The surface this binder covered was mostly loops, flanked by short strands and helices, with exposed backbone, small hydrophobic patches and a few charged side chains. It belonged to the target, an SCP domain-containing protein from Deinococcus.

Target sequence, possibly one domain of the protein: MFKLPAAALLGLLMTAAPLAQAGGAGGPVPASGVCRPGYVRPDFVALNRQLRQARTLWQAQGLKTYRYDVRQVAAPVLFPTTRVTVRGGQVTGTALAPGESGEPSPLARLTLEGRFDTVAQILREQARARCPDVRVSYDPALGFPVLLYSGLGDGGIADGFGEWTVTNFTPLQ

Starting minibinder, 67 residues with two helices: GKSKKLTEKEKREFLRKMFRFYKKGLKILKENAKEWGLTPEETEESVDQFNRQKKRFLQDILIYLAQ

All structures and outcomes here were computed rather than measured, with each change in binding reflecting how a structure prediction model rated the variant's interface. Each design was compared with the parent sequence, meaning the best one up to that point.

The first design, p.Asp60Phe in helix 2, was predicted to be strongly deleterious. Asp60 had rested against the target's Leu107, but with phenylalanine the model could not place the binder reliably. A nearby leucine might seem to invite a hydrophobic partner, yet the ring may have been too bulky for the space.

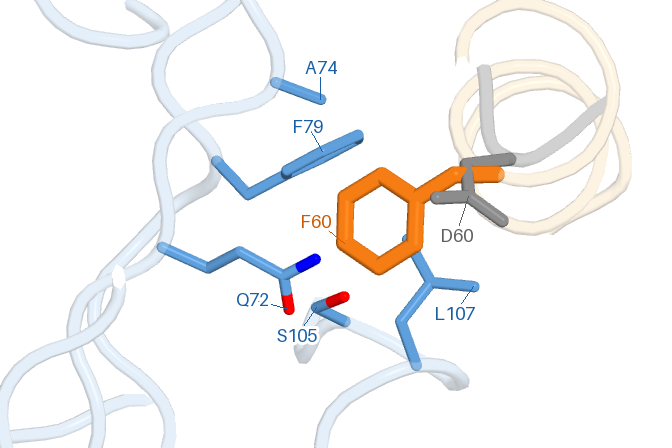
The p.Asp60Phe variant laid onto the parent's pose, with the old side chain in gray, the new one in orange and target residues, including Gln72 and Leu107, in blue. The close-ups each come from a single predicted structure, whose polar contacts are dashed; the text goes by what most predictions agree on, which may be fewer bonds.

In helix 1, p.Lys17Ile made the binder far less likely to bind, by the model. Lys17 had touched the target's Leu12, and the variant had no dependable placement. That modest contact did not explain so large a drop.

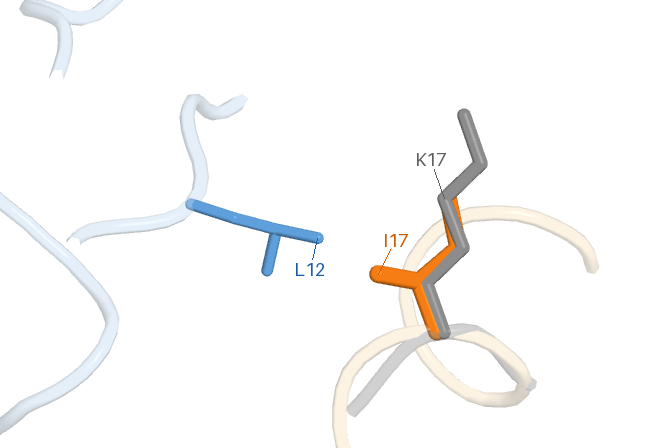
The p.Lys17Ile variant laid onto the parent's pose, beside target Leu12.

One position along, p.Met18Phe was computed to be favorable, and this design became the parent sequence. Both side chains lay against the target's Pro76. Binder Tyr22 gained contact with target Ala75, while binder Trp36 lost target Gly155. A hydrophobic group less flexible than methionine may have settled better against the proline.

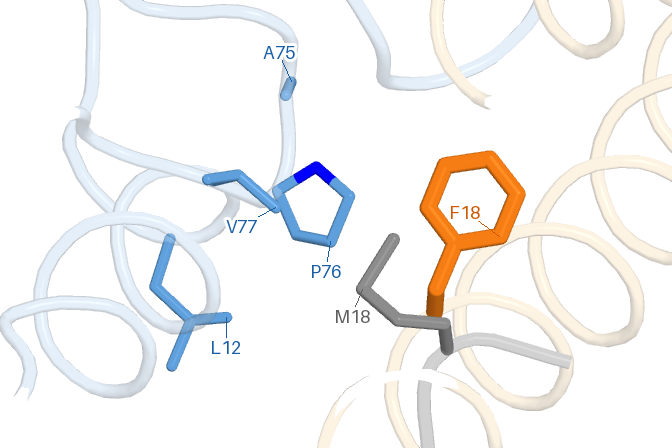
The p.Met18Phe site with target Ala75, Pro76 and Val77.

Farther down helix 1, p.Ala33Val was predicted to be neutral and was not kept. Alanine had grazed the target's Ile157, whereas valine made no lasting contact. Nearby binder residues traded partners along the target's Gly155 to Ala158 loop, apparently for no net benefit.

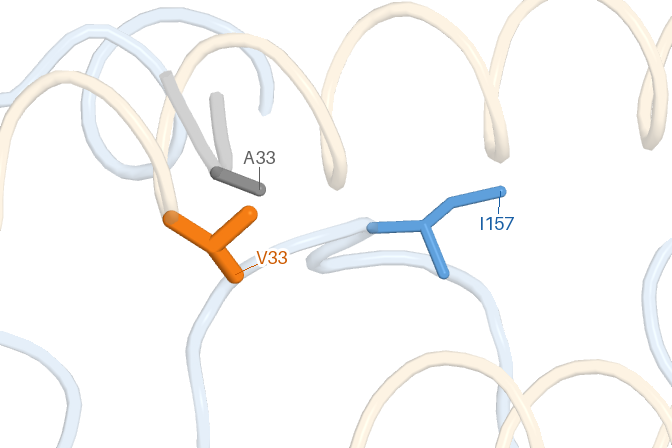
The p.Ala33Val site with target Ile157.

The helix 2 mutation p.Gln49Asp was predicted to be beneficial and was carried forward. Glutamine had hydrogen-bonded to the backbone of the target's Leu152. Aspartate still touched that leucine, added contact with target Ala129 and bonded to the backbone of target Arg130 instead. A short carboxylate is a good acceptor for a backbone NH, which may explain the gain, although helix 1 contacts shifted too.

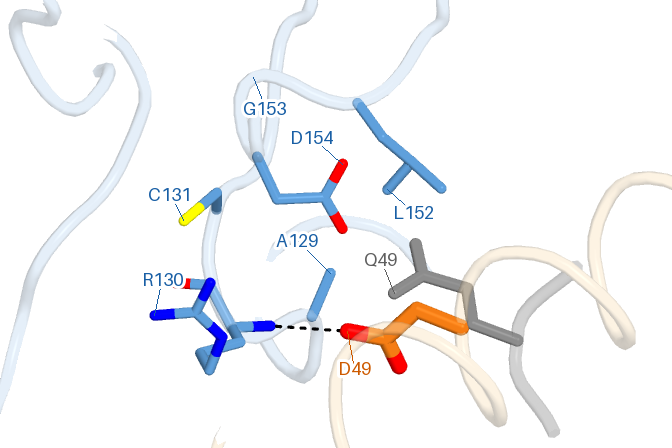
The p.Gln49Asp site with target Ala129, Arg130 and Leu152.

With p.Leu38Tyr, in the loop between the helices, the binder was about as likely to bind, by the model, so leucine stayed. Tyrosine preserved leucine's contacts with target Val34 and Arg130, reached target Cys35, and hydrogen-bonded to target Arg130 and Asp154. Binder Leu29, Asn32 and Trp36 lost contacts, however, perhaps cancelling those gains.

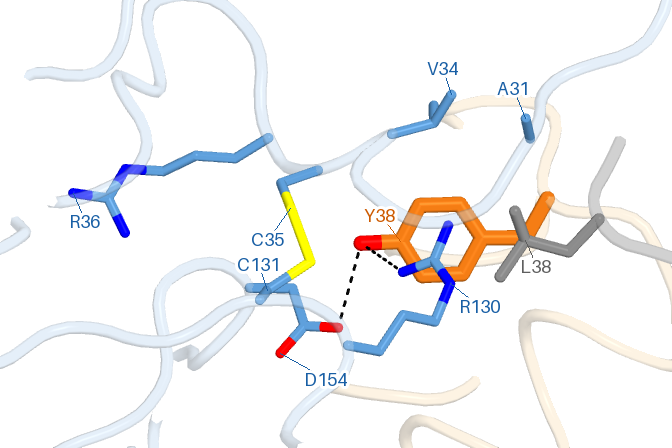
The p.Leu38Tyr site with target Val34, Cys35, Arg130 and Asp154.

Early in helix 2, p.Glu42Gln was predicted to be harmless, though no improvement, and was set aside. Glutamate had only brushed the target's Ser32, Gly33 and Arg130, and glutamine just reached the arginine. The charge seemed to matter little in so loose a contact.

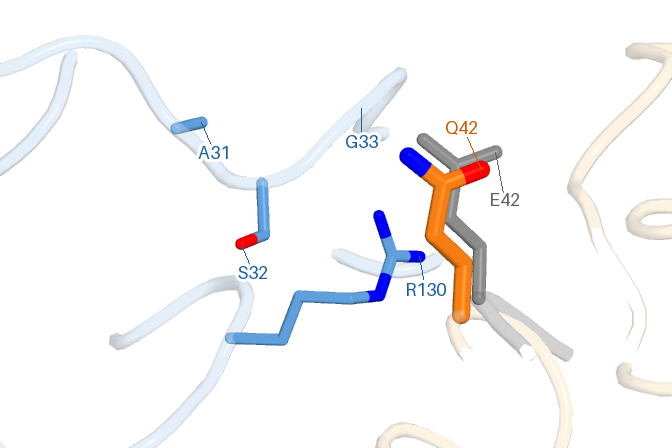
The p.Glu42Gln site with target Ser32, Gly33 and Arg130.

Next came p.Phe57Asn in helix 2, which was predicted to be helpful and joined the parent sequence. The ring had covered the target's Ala74, Phe161 and Gly162. Asparagine stayed against Ala74 and formed hydrogen bonds to the target backbone at Ala75, Gly160 and Phe161. An amide can both donate and accept hydrogen bonds, so it probably satisfied backbone groups that phenylalanine could only cover.

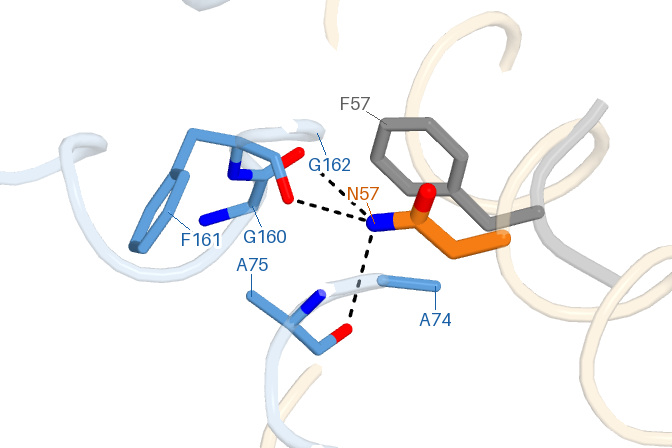
The p.Phe57Asn site with target Ala74, Ala75, Gly160 and Phe161.

A helical turn away, p.Gln53Ala was computed to be neutral and was not adopted. Glutamine's hydrogen bonds to the backbone of target Ser150 and Gly160 disappeared, along with its contact with target Leu152, and alanine simply sat against Gly160. Apparently, not every backbone hydrogen bond in this region was important.

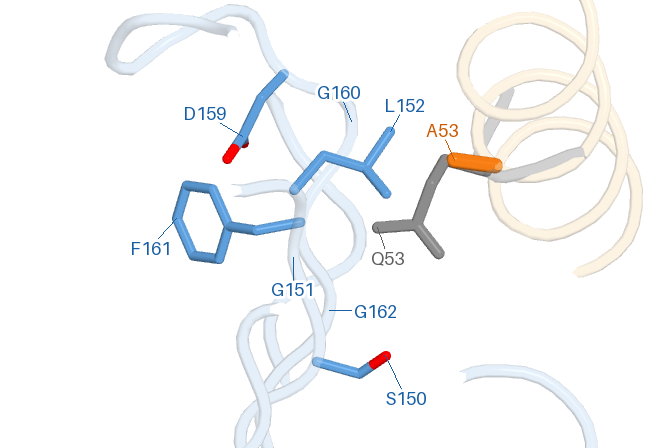
The p.Gln53Ala site with target Ser150, Leu152 and Gly160.

Back in helix 1, p.Phe18Leu left the design no more or less likely to bind, by the model, and phenylalanine remained. Leucine met the target's Pro76 as the ring had, suggesting that this hydrophobic contact did not require an aromatic side chain.

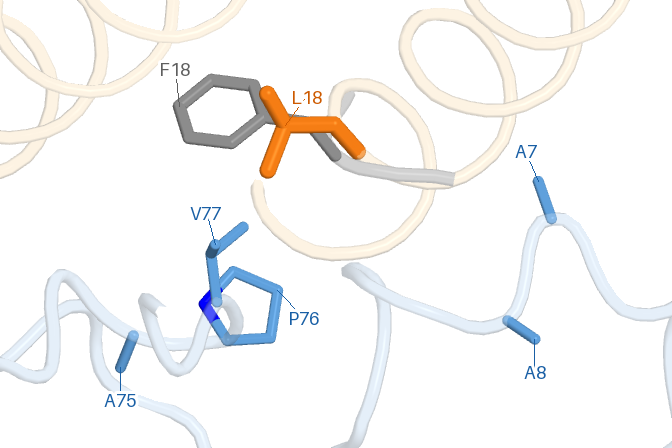
The p.Phe18Leu site with target Ala75, Pro76 and Val77.

Near the end of helix 2, p.Tyr64Asp was computed to be highly unfavorable. Tyrosine had nestled among the target's Phe79, Pro80, Glu103, Ser105 and Pro106, with a hydrogen bond to the Glu103 backbone. Aspartate held no stable contact, and the binder took a different pose. A small charged group presumably could not replace a broad ring in this proline-lined patch.

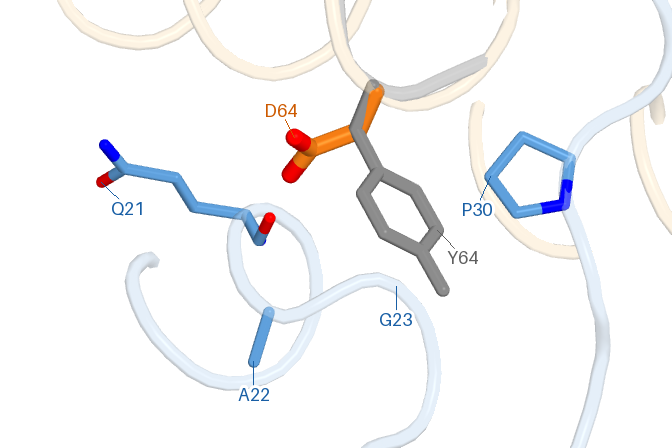
The p.Tyr64Asp site, with the old binder laid onto the new pose near target Gln21, Ala22, Gly23 and Pro30.

The mutation p.Lys17Ile then appeared on the updated parent sequence, where it was predicted to be neutral and was not retained. Here lysine had no consistent partner, and isoleucine only skimmed the target's Pro76. The contrast with its earlier result suggested that the effect depended on the rest of the binder.

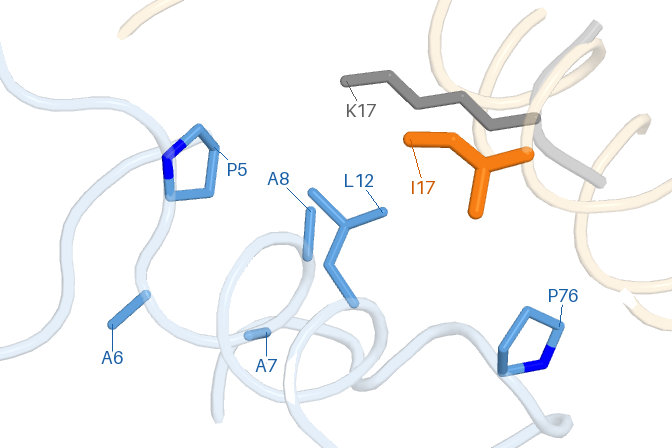
The p.Lys17Ile site with target Leu12 and Pro76.

Together, p.Glu42His and p.Phe50Tyr in helix 2 were computed to be neither favorable nor unfavorable, and the parent sequence stood. Glutamate had by now been lying against target Ser32 and Arg130. Histidine kept the arginine contact and hydrogen-bonded to it through its own backbone, while either ring at position 50 touched target Ile157. The pair largely preserved existing contacts, though their separate effects were unknown.

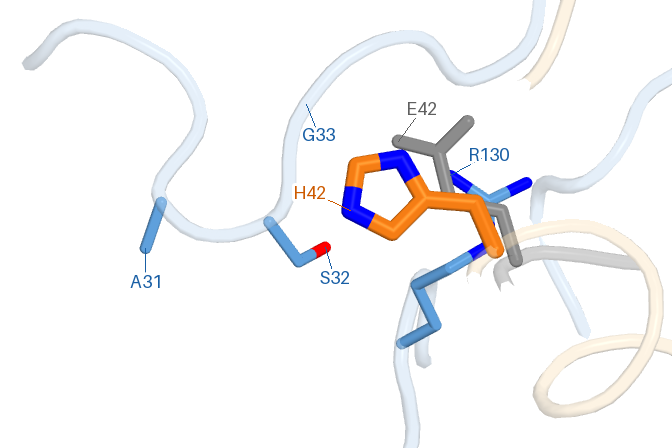
The p.Glu42His site with target Ser32, Gly33 and Arg130.

In helix 1, p.Leu29Lys was predicted to be neutral and was left behind. Leucine's packing against the target's Asp154 and Ile157 gave way to a salt bridge with Asp154, while binder Glu42 and Ser46 lost interactions with target Arg130. The new charge pair may only have repaid those losses.

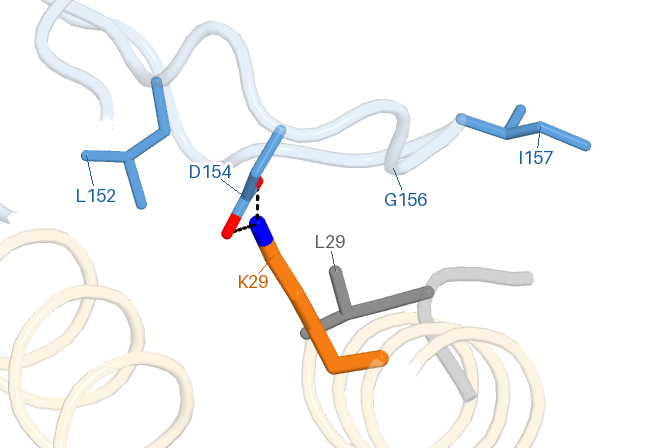
The p.Leu29Lys site with target Asp154 and Ile157.

A design combining p.Phe14Ile and p.Trp36Met, toward opposite ends of helix 1, was more likely to bind, by the model, and both mutations were kept. Binder Phe14 had leaned on the target's Phe2 and Leu4, whereas isoleucine lightly touched target Val77. Binder Trp36 had spanned the target's Cys35, Arg36, Asp154 and Gly155, while methionine settled on target Val34 and Cys35. Smaller hydrophobic groups may have eased the fit, but the contacts gave no clear explanation, and neither mutation could be credited alone.

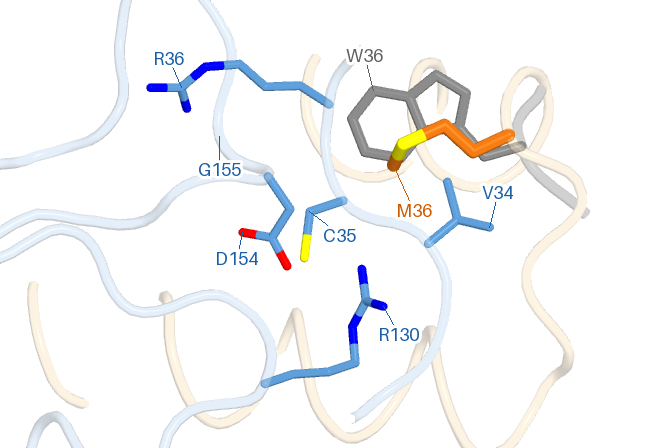
The p.Trp36Met site with target Val34, Cys35, Arg36 and Asp154.

On that parent sequence, p.Met36Tyr was predicted to be neutral, so methionine stayed. Tyrosine kept contact with the target's Val34 but not Cys35, and binder Phe18 regained a contact with target Pro76. Position 36 therefore seemed able to accommodate a ring as well as a flexible chain.

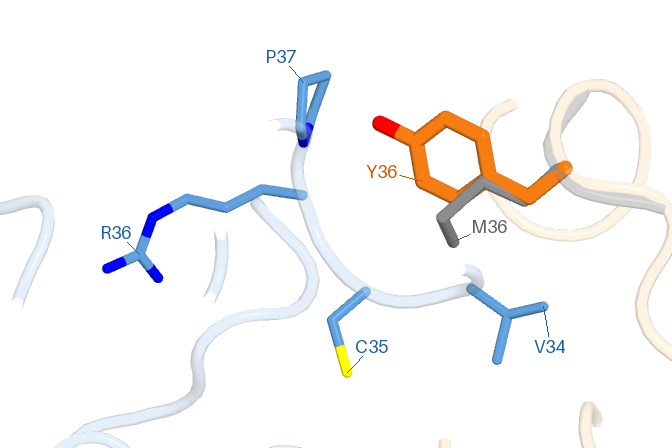
The p.Met36Tyr site, with the old binder laid onto the new pose beside target Val34, Cys35 and Arg36.

The best design overall carried p.Phe14Ile, p.Met18Phe, p.Trp36Met, p.Gln49Asp and p.Phe57Asn. By the model, it was far more likely to bind than the start, and its interface was predicted with confidence.

Its sequence was: GKSKKLTEKEKREILRKFFRFYKKGLKILKENAKEMGLTPEETEESVDDFNRQKKRNLQDILIYLAQ

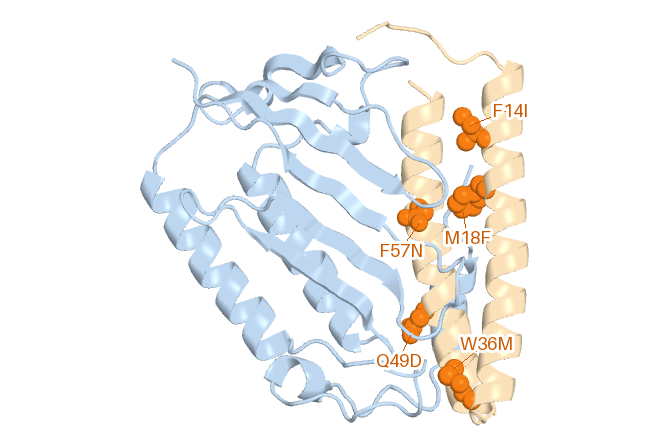
The whole final complex, with the target in pale blue, the binder in pale orange and side chains that differ from the start as orange spheres.

Against this target, the predictions favored short polar side chains where helix 2 met exposed backbone: binder Asp49 at target Arg130, and binder Asn57 at target Ala75, Gly160 and Phe161. They also favored keeping the aromatic binder Tyr64 against target Phe79, Pro80 and Pro106, and the small binder Asp60 beside target Gln72 and Leu107. On helix 1, phenylalanine or leucine suited position 18, and Ile14 with Met36 was favored as a pair. Binder Phe21 and Tyr22 covered the region around target Ala75, and binder Arg56 paired with target Glu125, although these positions were never varied.

The changes to avoid, by these predictions, were a bulky ring at binder position 60 and a small acid at position 64, while isoleucine at 17 was risky depending on the surrounding sequence. Extra hydrogen bonds from position 38 or a salt bridge from position 29 brought no predicted gain, suggesting that where a polar contact sat mattered more than simply adding one.